User: A minibinder covers a surface of a DUF370 domain-containing protein made of nonpolar strand residues and a neighboring helix, with charged side chains at the edges.

The target sequence is: MVVAQSHNGASELVHVGFGHFLAVDKILALANMSKGTAPIQRLVRDAKKRGNIVDMTTGRKTKTAVITQSGHIVLLAITPEAVAGRVSGRTARESLAEGE

The starting binder is: PSEEERLEYEKRVAKRKLRILMELAETTDYPRLFYKFAKQAYKARKKRGLLSEDDIEESRKRLKRIEKRIIKAEKEANQ

Predicted starting complex, target first:
Amino acid sequence: MVVAQSHNGASELVHVGFGHFLAVDKILALANMSKGTAPIQRLVRDAKKRGNIVDMTTGRKTKTAVITQSGHIVLLAITPEAVAGRVSGRTARESLAEGE
Amino acid sequence: PSEEERLEYEKRVAKRKLRILMELAETTDYPRLFYKFAKQAYKARKKRGLLSEDDIEESRKRLKRIEKRIIKAEKEANQ
């Protein structure tokens, strides 16, 4: 059970920089904040007003806003492409581990 | 869990996330944004075989309704 994978097929965690992890199952969408349009900026601003921001940038430039199932927006300092690559398979996870 | 159980769970999650994105396009102040996310998710899930035939048909119809509503709203805003 602890040795096995998450039960009910719960998704893996994805490393999103500087020791932060997200459950892949909770990710609805990834928005590019570096090239963010007005609707994306408004979405983030409105979430901030509601107290629904989780800042995982560690003070670095925000590159991704993760829209989650709970309605929280998670801010990341890695690109949406980097997150997507890490989510799409074991390769993303292996890339993070190899840096150690 | 078995490979079959993991695949069934993945299909359930994929379907649920798609439905949530479509719902957000219908109910929030960000219809074009969530429509784009939902369309993206639909195409990827369809390509990966994560949607049943019924889910494909239902999602295709719902996405068309969302798009028509957005186009109508955008035309009215241009007056």

How do they meet?

Expert: The binder's first helix runs past target D25, I27 and L28. Its connecting loop meets target R42 and D46, and its second helix covers a nonpolar patch that includes target A29, I40, L43 and I67. All structures and binding outcomes here are computed predictions, not laboratory measurements. Each candidate is compared with its parent, the best design so far.

User: Take L24→R with A44→L. Binder L24, in the first helix, only grazes target L28, and A44, in the second, has no lasting contact. Is the pair likely to hurt the interaction?

Expert: No, it is predicted to help, and this candidate becomes the parent. R24 hydrogen-bonds to the backbone of target T68 and Q69, while L44 finds no stable partner. The binder shifts, and its V13 leaves target D25. Arginine's reach may explain the gain, but neither replacement is tested alone.

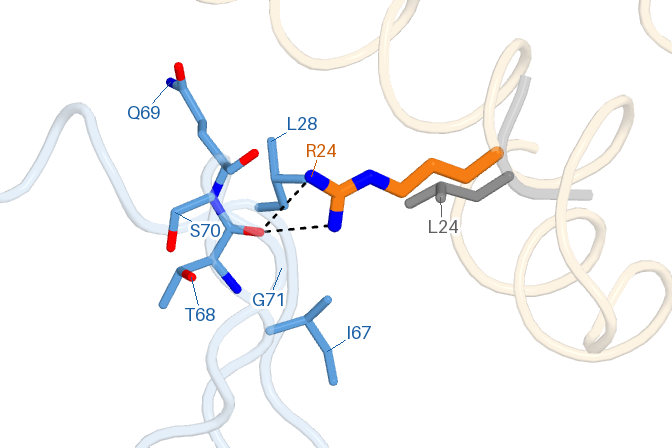
Binder L24→R near target L28, T68 and Q69, with the old side chain gray, the new one orange and target residues blue. Dashes in these pictures mark polar contacts in a single prediction; the description keeps to bonds found in a majority of the models.

User: Binder K17, in the first helix, hydrogen-bonds to the backbone of target V24 and I27 and lies against D25, I27 and L28. K17→Q: good idea or bad?

Expert: Bad idea; predicted binding drops, so K17 stays. Glutamine keeps target L28 but bonds to the D25 backbone instead, and the binder moves. A shorter, neutral side chain probably cannot replace lysine's charged tip among the backbone oxygens.

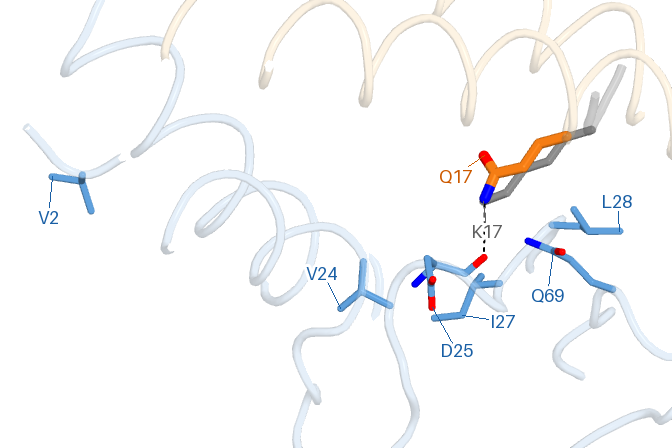
Binder K17→Q with target V24, D25, I27 and L28.

User: Binder R45, in the second helix, has no consistent contact. Claim: R45→F and the parent bind about equally. True or false?

Expert: False; the candidate is predicted to bind better and is carried forward. F45 merely brushes target V3, but the binder resettles, bringing its Y9 and V13 against target D25 and its E10 against target Q5. The benefit may come from that repositioning.

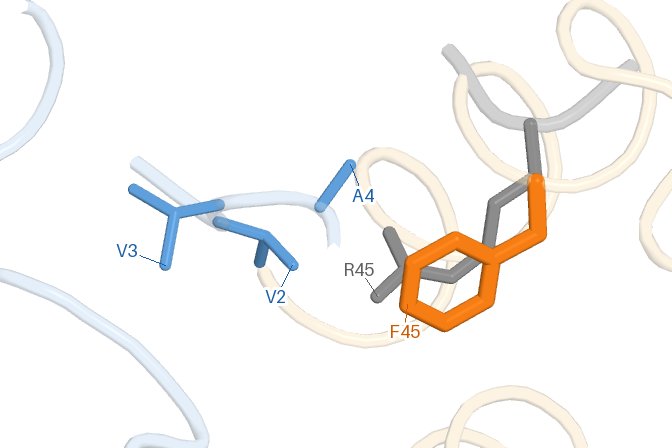
Binder R45→F with target V2, V3 and A4.

User: Is E10→A, at that first-helix contact with target Q5, an upgrade?

Expert: Yes, a predicted upgrade, and the new parent. A10 still touches target Q5, as binder Y9 now does. Binder R6 and L7 reach target H7, although L44 loses target A4. A small, uncharged side chain may let the target's N-terminal tail lie closer.

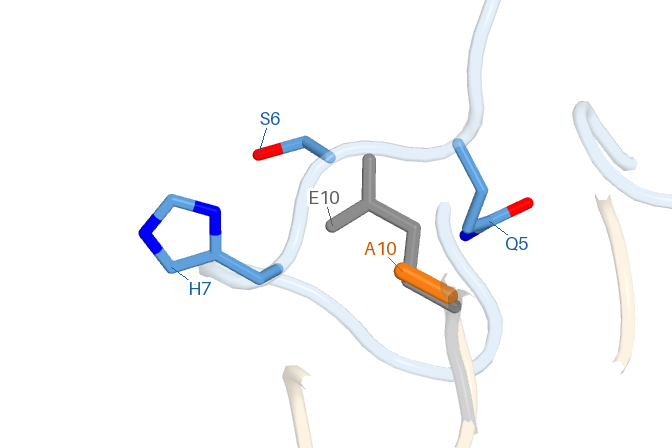
Binder E10→A with target Q5, S6 and H7.

User: Binder V13, a turn further along, rests on target Q5 and D25. Where does V13→I land relative to the parent?

Expert: On par in the predictions, so valine stays. Isoleucine keeps target D25 but not Q5, and its extra carbon seems to add nothing.

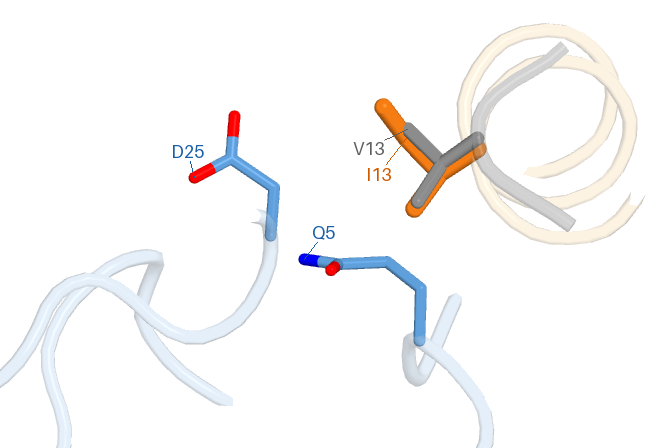
Binder V13→I with target Q5 and D25.

User: Binder R48, late in the second helix, skims target A4. Is R48→D likely to hurt?

Expert: No, the modelled interaction stays about the same, and the parent is kept. D48 has no lasting contact. The binder's first helix trades some contacts with target Q5 and H7 for others with G9 and a hydrogen bond to Q5, which may even out.

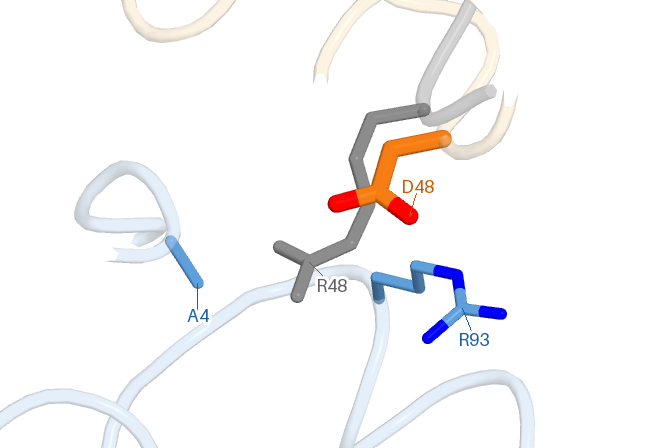
Binder R48→D with target A4 and R93.

User: Binder A10 touches target Q5, the backbone of loop residue D29 bonds to target R42, and second-helix A41 sits against target V2. A10→K, D29→P and A41→G together: good idea or bad?

Expert: Bad idea; computed binding falls, and none is kept. K10 bonds to the backbone of target H7, but binder R6, L7 and Y9 lose tail contacts. P29 preserves the bond to target R42, and G41 just grazes target V3. Lysine may displace the tail, or glycine may loosen the helix; the effects cannot be separated.

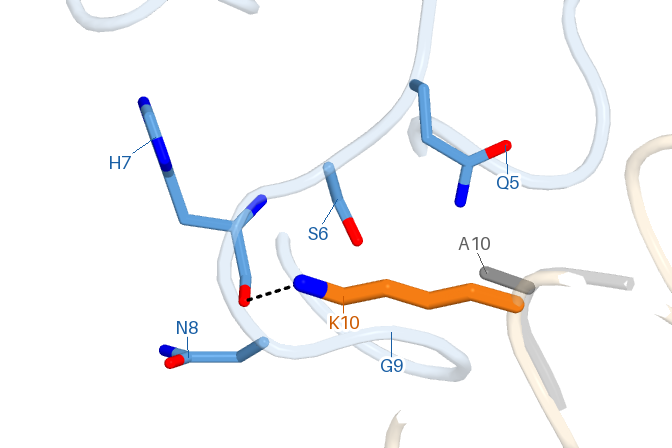
Binder A10→K with target Q5, H7 and G9.

User: Claim: A41→L alone, at the binder's contact with target V2, leaves binding about equal. True or false?

Expert: False; predicted binding is far worse, so alanine stays. L41 holds no steady contact, and the first helix loses contacts with target Q5 and H7. Leucine probably takes up room the tail needs.

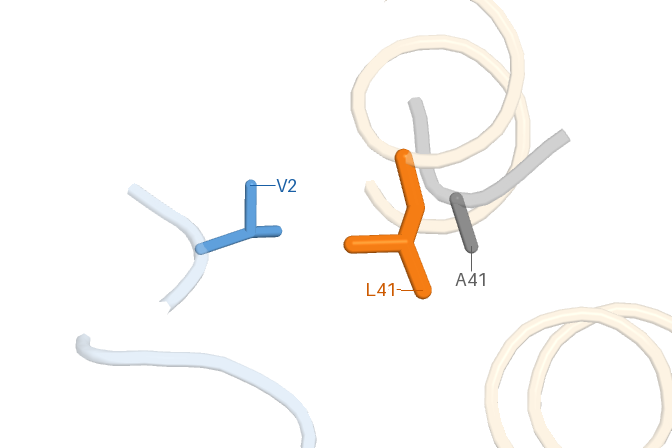
Binder A41→L with target V2.

User: Binder I20, in the first helix, lies against target L28 and Q69. Is I20→E an upgrade?

Expert: No, more of a predicted sidegrade, and it is not adopted. E20 keeps target L28 but not Q69, and binder L21 loses L28. Glutamate's carbon stem may partly stand in for isoleucine.

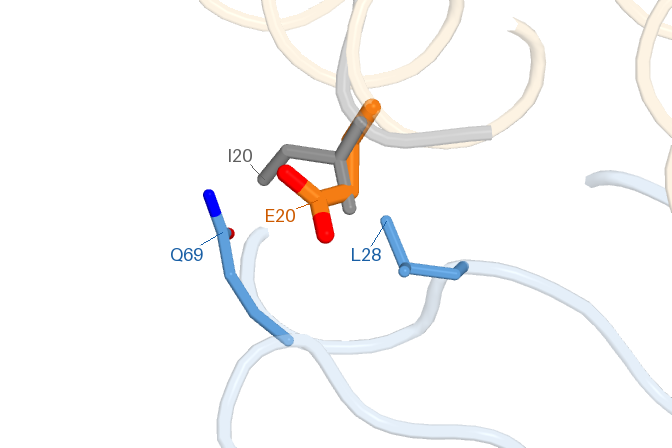
Binder I20→E with target L28 and Q69.

User: Binder F37, in the second helix, covers target A29 and I67. Where does F37→L land?

Expert: Far below the parent in predicted binding, so it is dropped. Leucine touches target M1 and A29 but misses I67, and the tail contacts rearrange. A broad ring seems necessary to span this nonpolar patch.

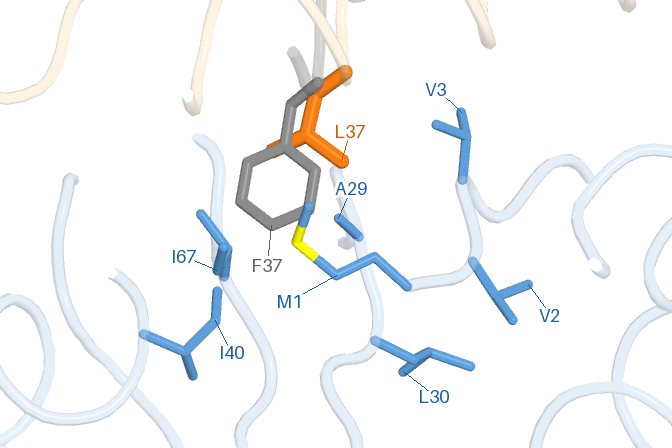
Binder F37→L with target M1, A29 and I67.

User: Binder L7, early in the first helix, leans on target H7. Is L7→D likely to weaken the interaction?

Expert: No, it is expected to stay about level, and the parent stands. Aspartate gives up the contact, which suggests that it contributes little.

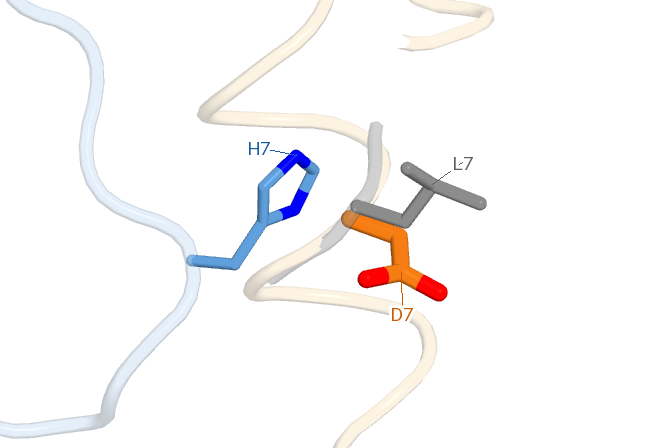
Binder L7→D with target H7.

User: In the parent, binder L44 rests on target V3. L44→K: good idea or bad?

Expert: Bad idea; modelled affinity drops, and leucine remains. K44 has no stable partner, binder A41 loses target V2, and binder Q40 loses its bond to the target M1 backbone. A charge probably suits this greasy stretch of tail poorly.

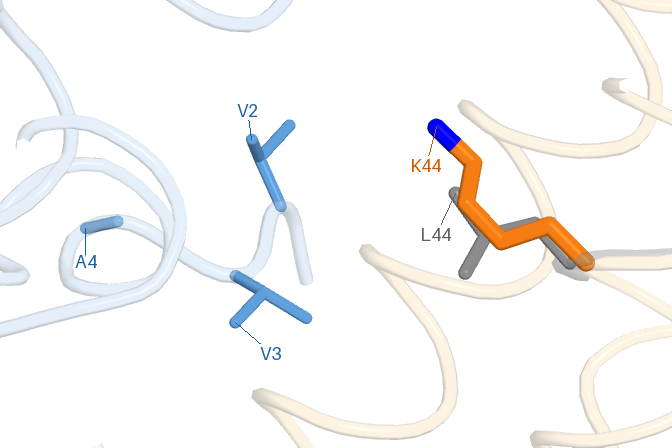
Binder L44→K with target V2, V3 and A4.

User: Binder F34 touches target I67, F37 touches target A29 and I67, and L50, in the loop after the second helix, brushes target A4. Claim: F34→Y, F37→Y and L50→Y together match the parent. True or false?

Expert: False; this candidate is predicted to bind better and becomes the parent. Y34 and Y37 keep those contacts, and Y37 adds target V2. Y50 lies against target H7 and hydrogen-bonds to it and to the Q5 backbone. Binder Q40 trades target M1 for V2, L44 regains target A4, and L33 loses target P39. Tyrosine offers both a ring and a hydroxyl, which may help secure the tail, but no single replacement can be credited.

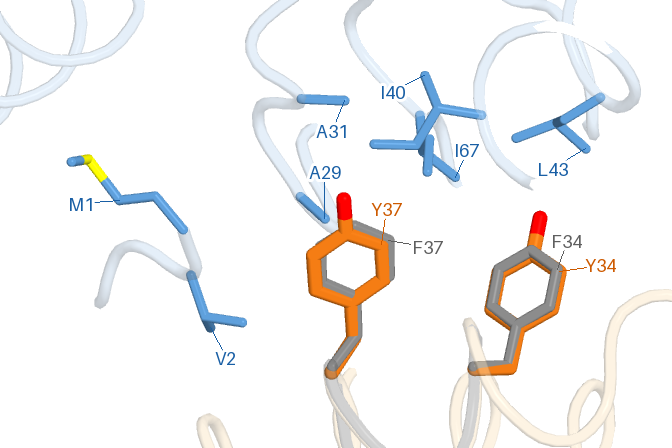
Binder F34→Y and F37→Y with target V2, A29 and I67.

User: Binder A41 still sits against target V2. Is A41→Y an upgrade?

Expert: No, a large predicted downgrade, so A41 is retained. Tyrosine touches target V3 and bonds to the backbone of A4 and L28, yet binder R6 and L7 lose target H7. As with leucine, bulk here seems to push the tail out of place, despite the new hydrogen bonds.

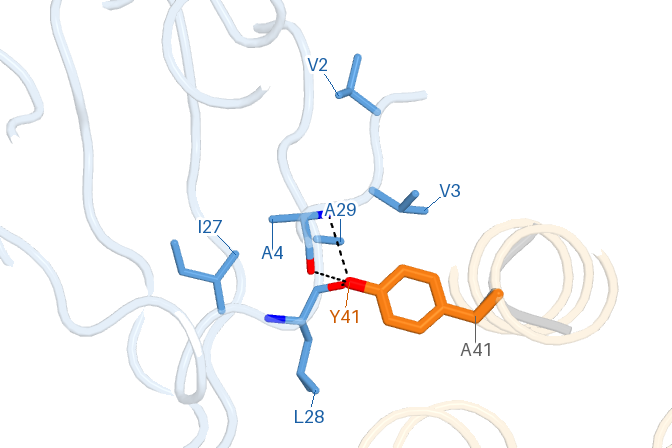
Binder A41→Y with target V2, V3, A4 and L28.

User: Binder Y34 meets target I67, and Y37 meets target V2, A29 and I67. Where does Y34→F with Y37→M land?

Expert: Far below the parent in the predictions; both tyrosines stay. F34 touches target L43 and I67, while M37 keeps target A29 and I67 but swaps V2 for M1. Binder Q40 also loses V2. Earlier parents carry F34, so losing the ring at 37 is the likelier cause.

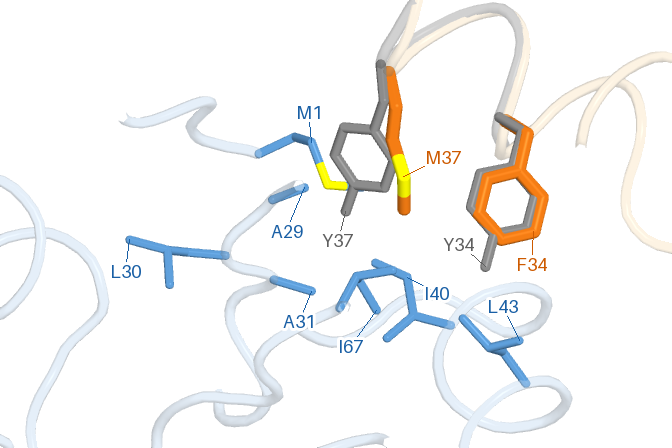
Binder Y34→F and Y37→M with target M1, A29, L43 and I67.

User: Binder A10 touches target Q5, second-helix L33 touches target I40, and L44 lies along target V2, V3 and A4. A10→L, L33→W and L44→Y: good idea or bad?

Expert: Bad idea; predicted binding falls steeply, and the parent holds. L10 keeps target Q5, and W33 spreads over target P39, I40, L43 and I67. However, Y44 only skims target V2, and binder Y9 loses its hydrogen bond to target D25. The added bulk may spoil the fit, though which replacement matters most is unclear.

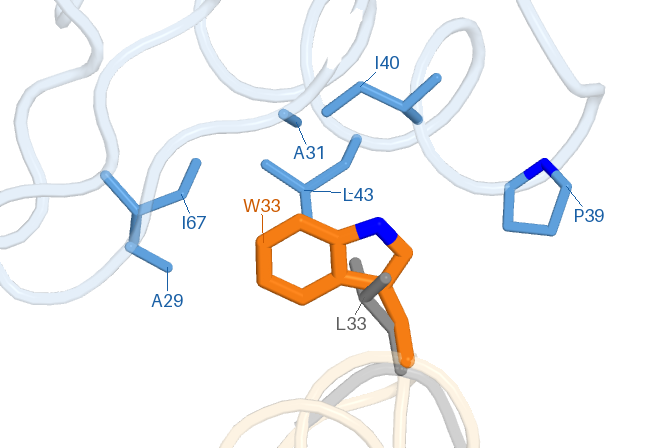
Binder L33→W with target P39, I40, L43 and I67.

User: Binder V13 rests on target Q5 and D25, first-helix R16 grazes target Q69, and the D29 backbone bonds to target R42. Claim: V13→E, R16→I and D29→E together leave binding about equal. True or false?

Expert: False; the candidate is predicted to bind worse and is set aside. I16 still grazes target Q69, and E29 keeps the backbone bond. But E13 sits close to target D25, and E29 close to target D46, so repulsion between negative charges is plausible at either site.

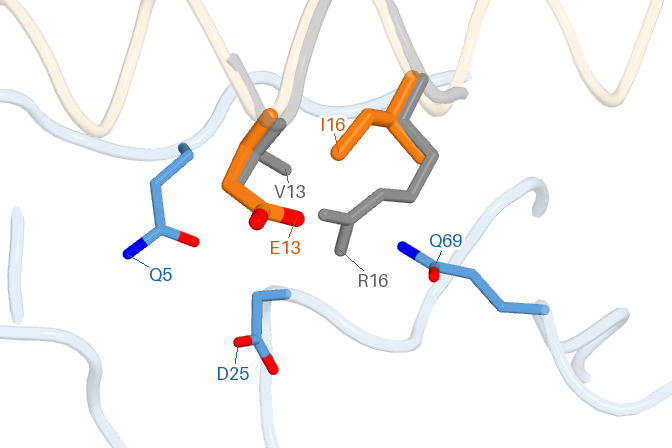
Binder V13→E and R16→I with target Q5, D25 and Q69.

User: Binder A10 touches target Q5, Y37 covers target V2, A29 and I67, and Y50 bonds to target Q5 and H7. Is A10→I with Y37→L and Y50→A an upgrade?

Expert: No, a severe downgrade in predicted binding, and it is not kept. I10 meets target G9, L37 touches target M1 and A29 but misses V2 and I67, and A50 loses the hydrogen bonds. Leucine at 37 is already costly alone in an earlier parent, and the other replacements may add to the loss.

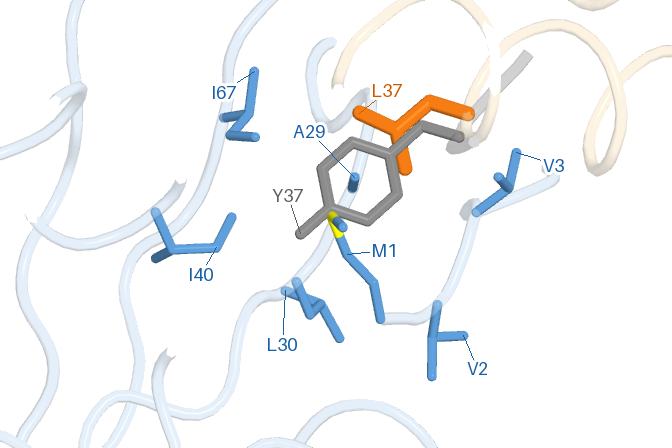
Binder Y37→L with target M1, V2, A29 and I67.

User: Which design comes out best overall?

Expert: The one carrying E10→A, L24→R, F34→Y, F37→Y, A44→L, R45→F and L50→Y. It is predicted to bind far better than the start, with a confidently modelled interface.

Its sequence is: PSEEERLEYAKRVAKRKLRILMERAETTDYPRLYYKYAKQAYKLFKKRGYLSEDDIEESRKRLKRIEKRIIKAEKEANQ

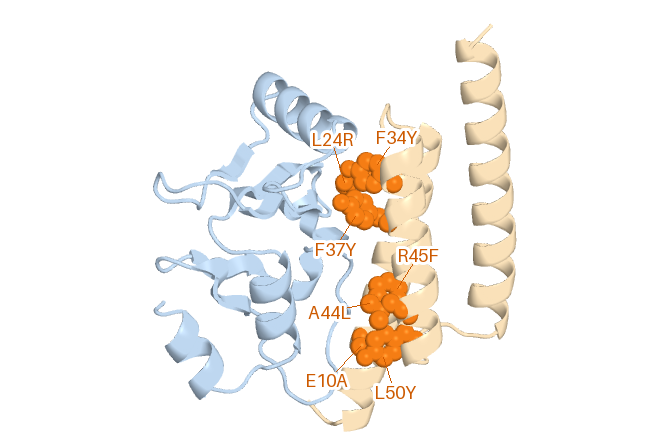
The final complex, with the target pale blue, the binder pale orange and side chains that differ from the start as orange spheres.

User: What does this target want from a binder?

Expert: The predictions favor an aromatic ring at binder position 37, over target A29 and I67, and lysine at 17, bonding to the backbone of target V24 and I27. They also favor cradling the target's N-terminal tail, with alanine at binder positions 10 and 41 to leave room, and nonpolar L44 and F45 alongside. Binder R24 and Y50 add hydrogen bonds and Y34 covers target I67, though each is supported only as part of a group. Binder Y9 and Y30 bond to target D25 and D46, respectively, but are never varied.

The replacements tried at binder positions 7, 20 and 48 matter little. The predictions argue against bulk at 41, glutamine at 17, lysine at 44 and losing the ring at 37, and more tentatively against glutamates facing target D25 and D46. New local contacts are not enough when the tail loses its fit elsewhere.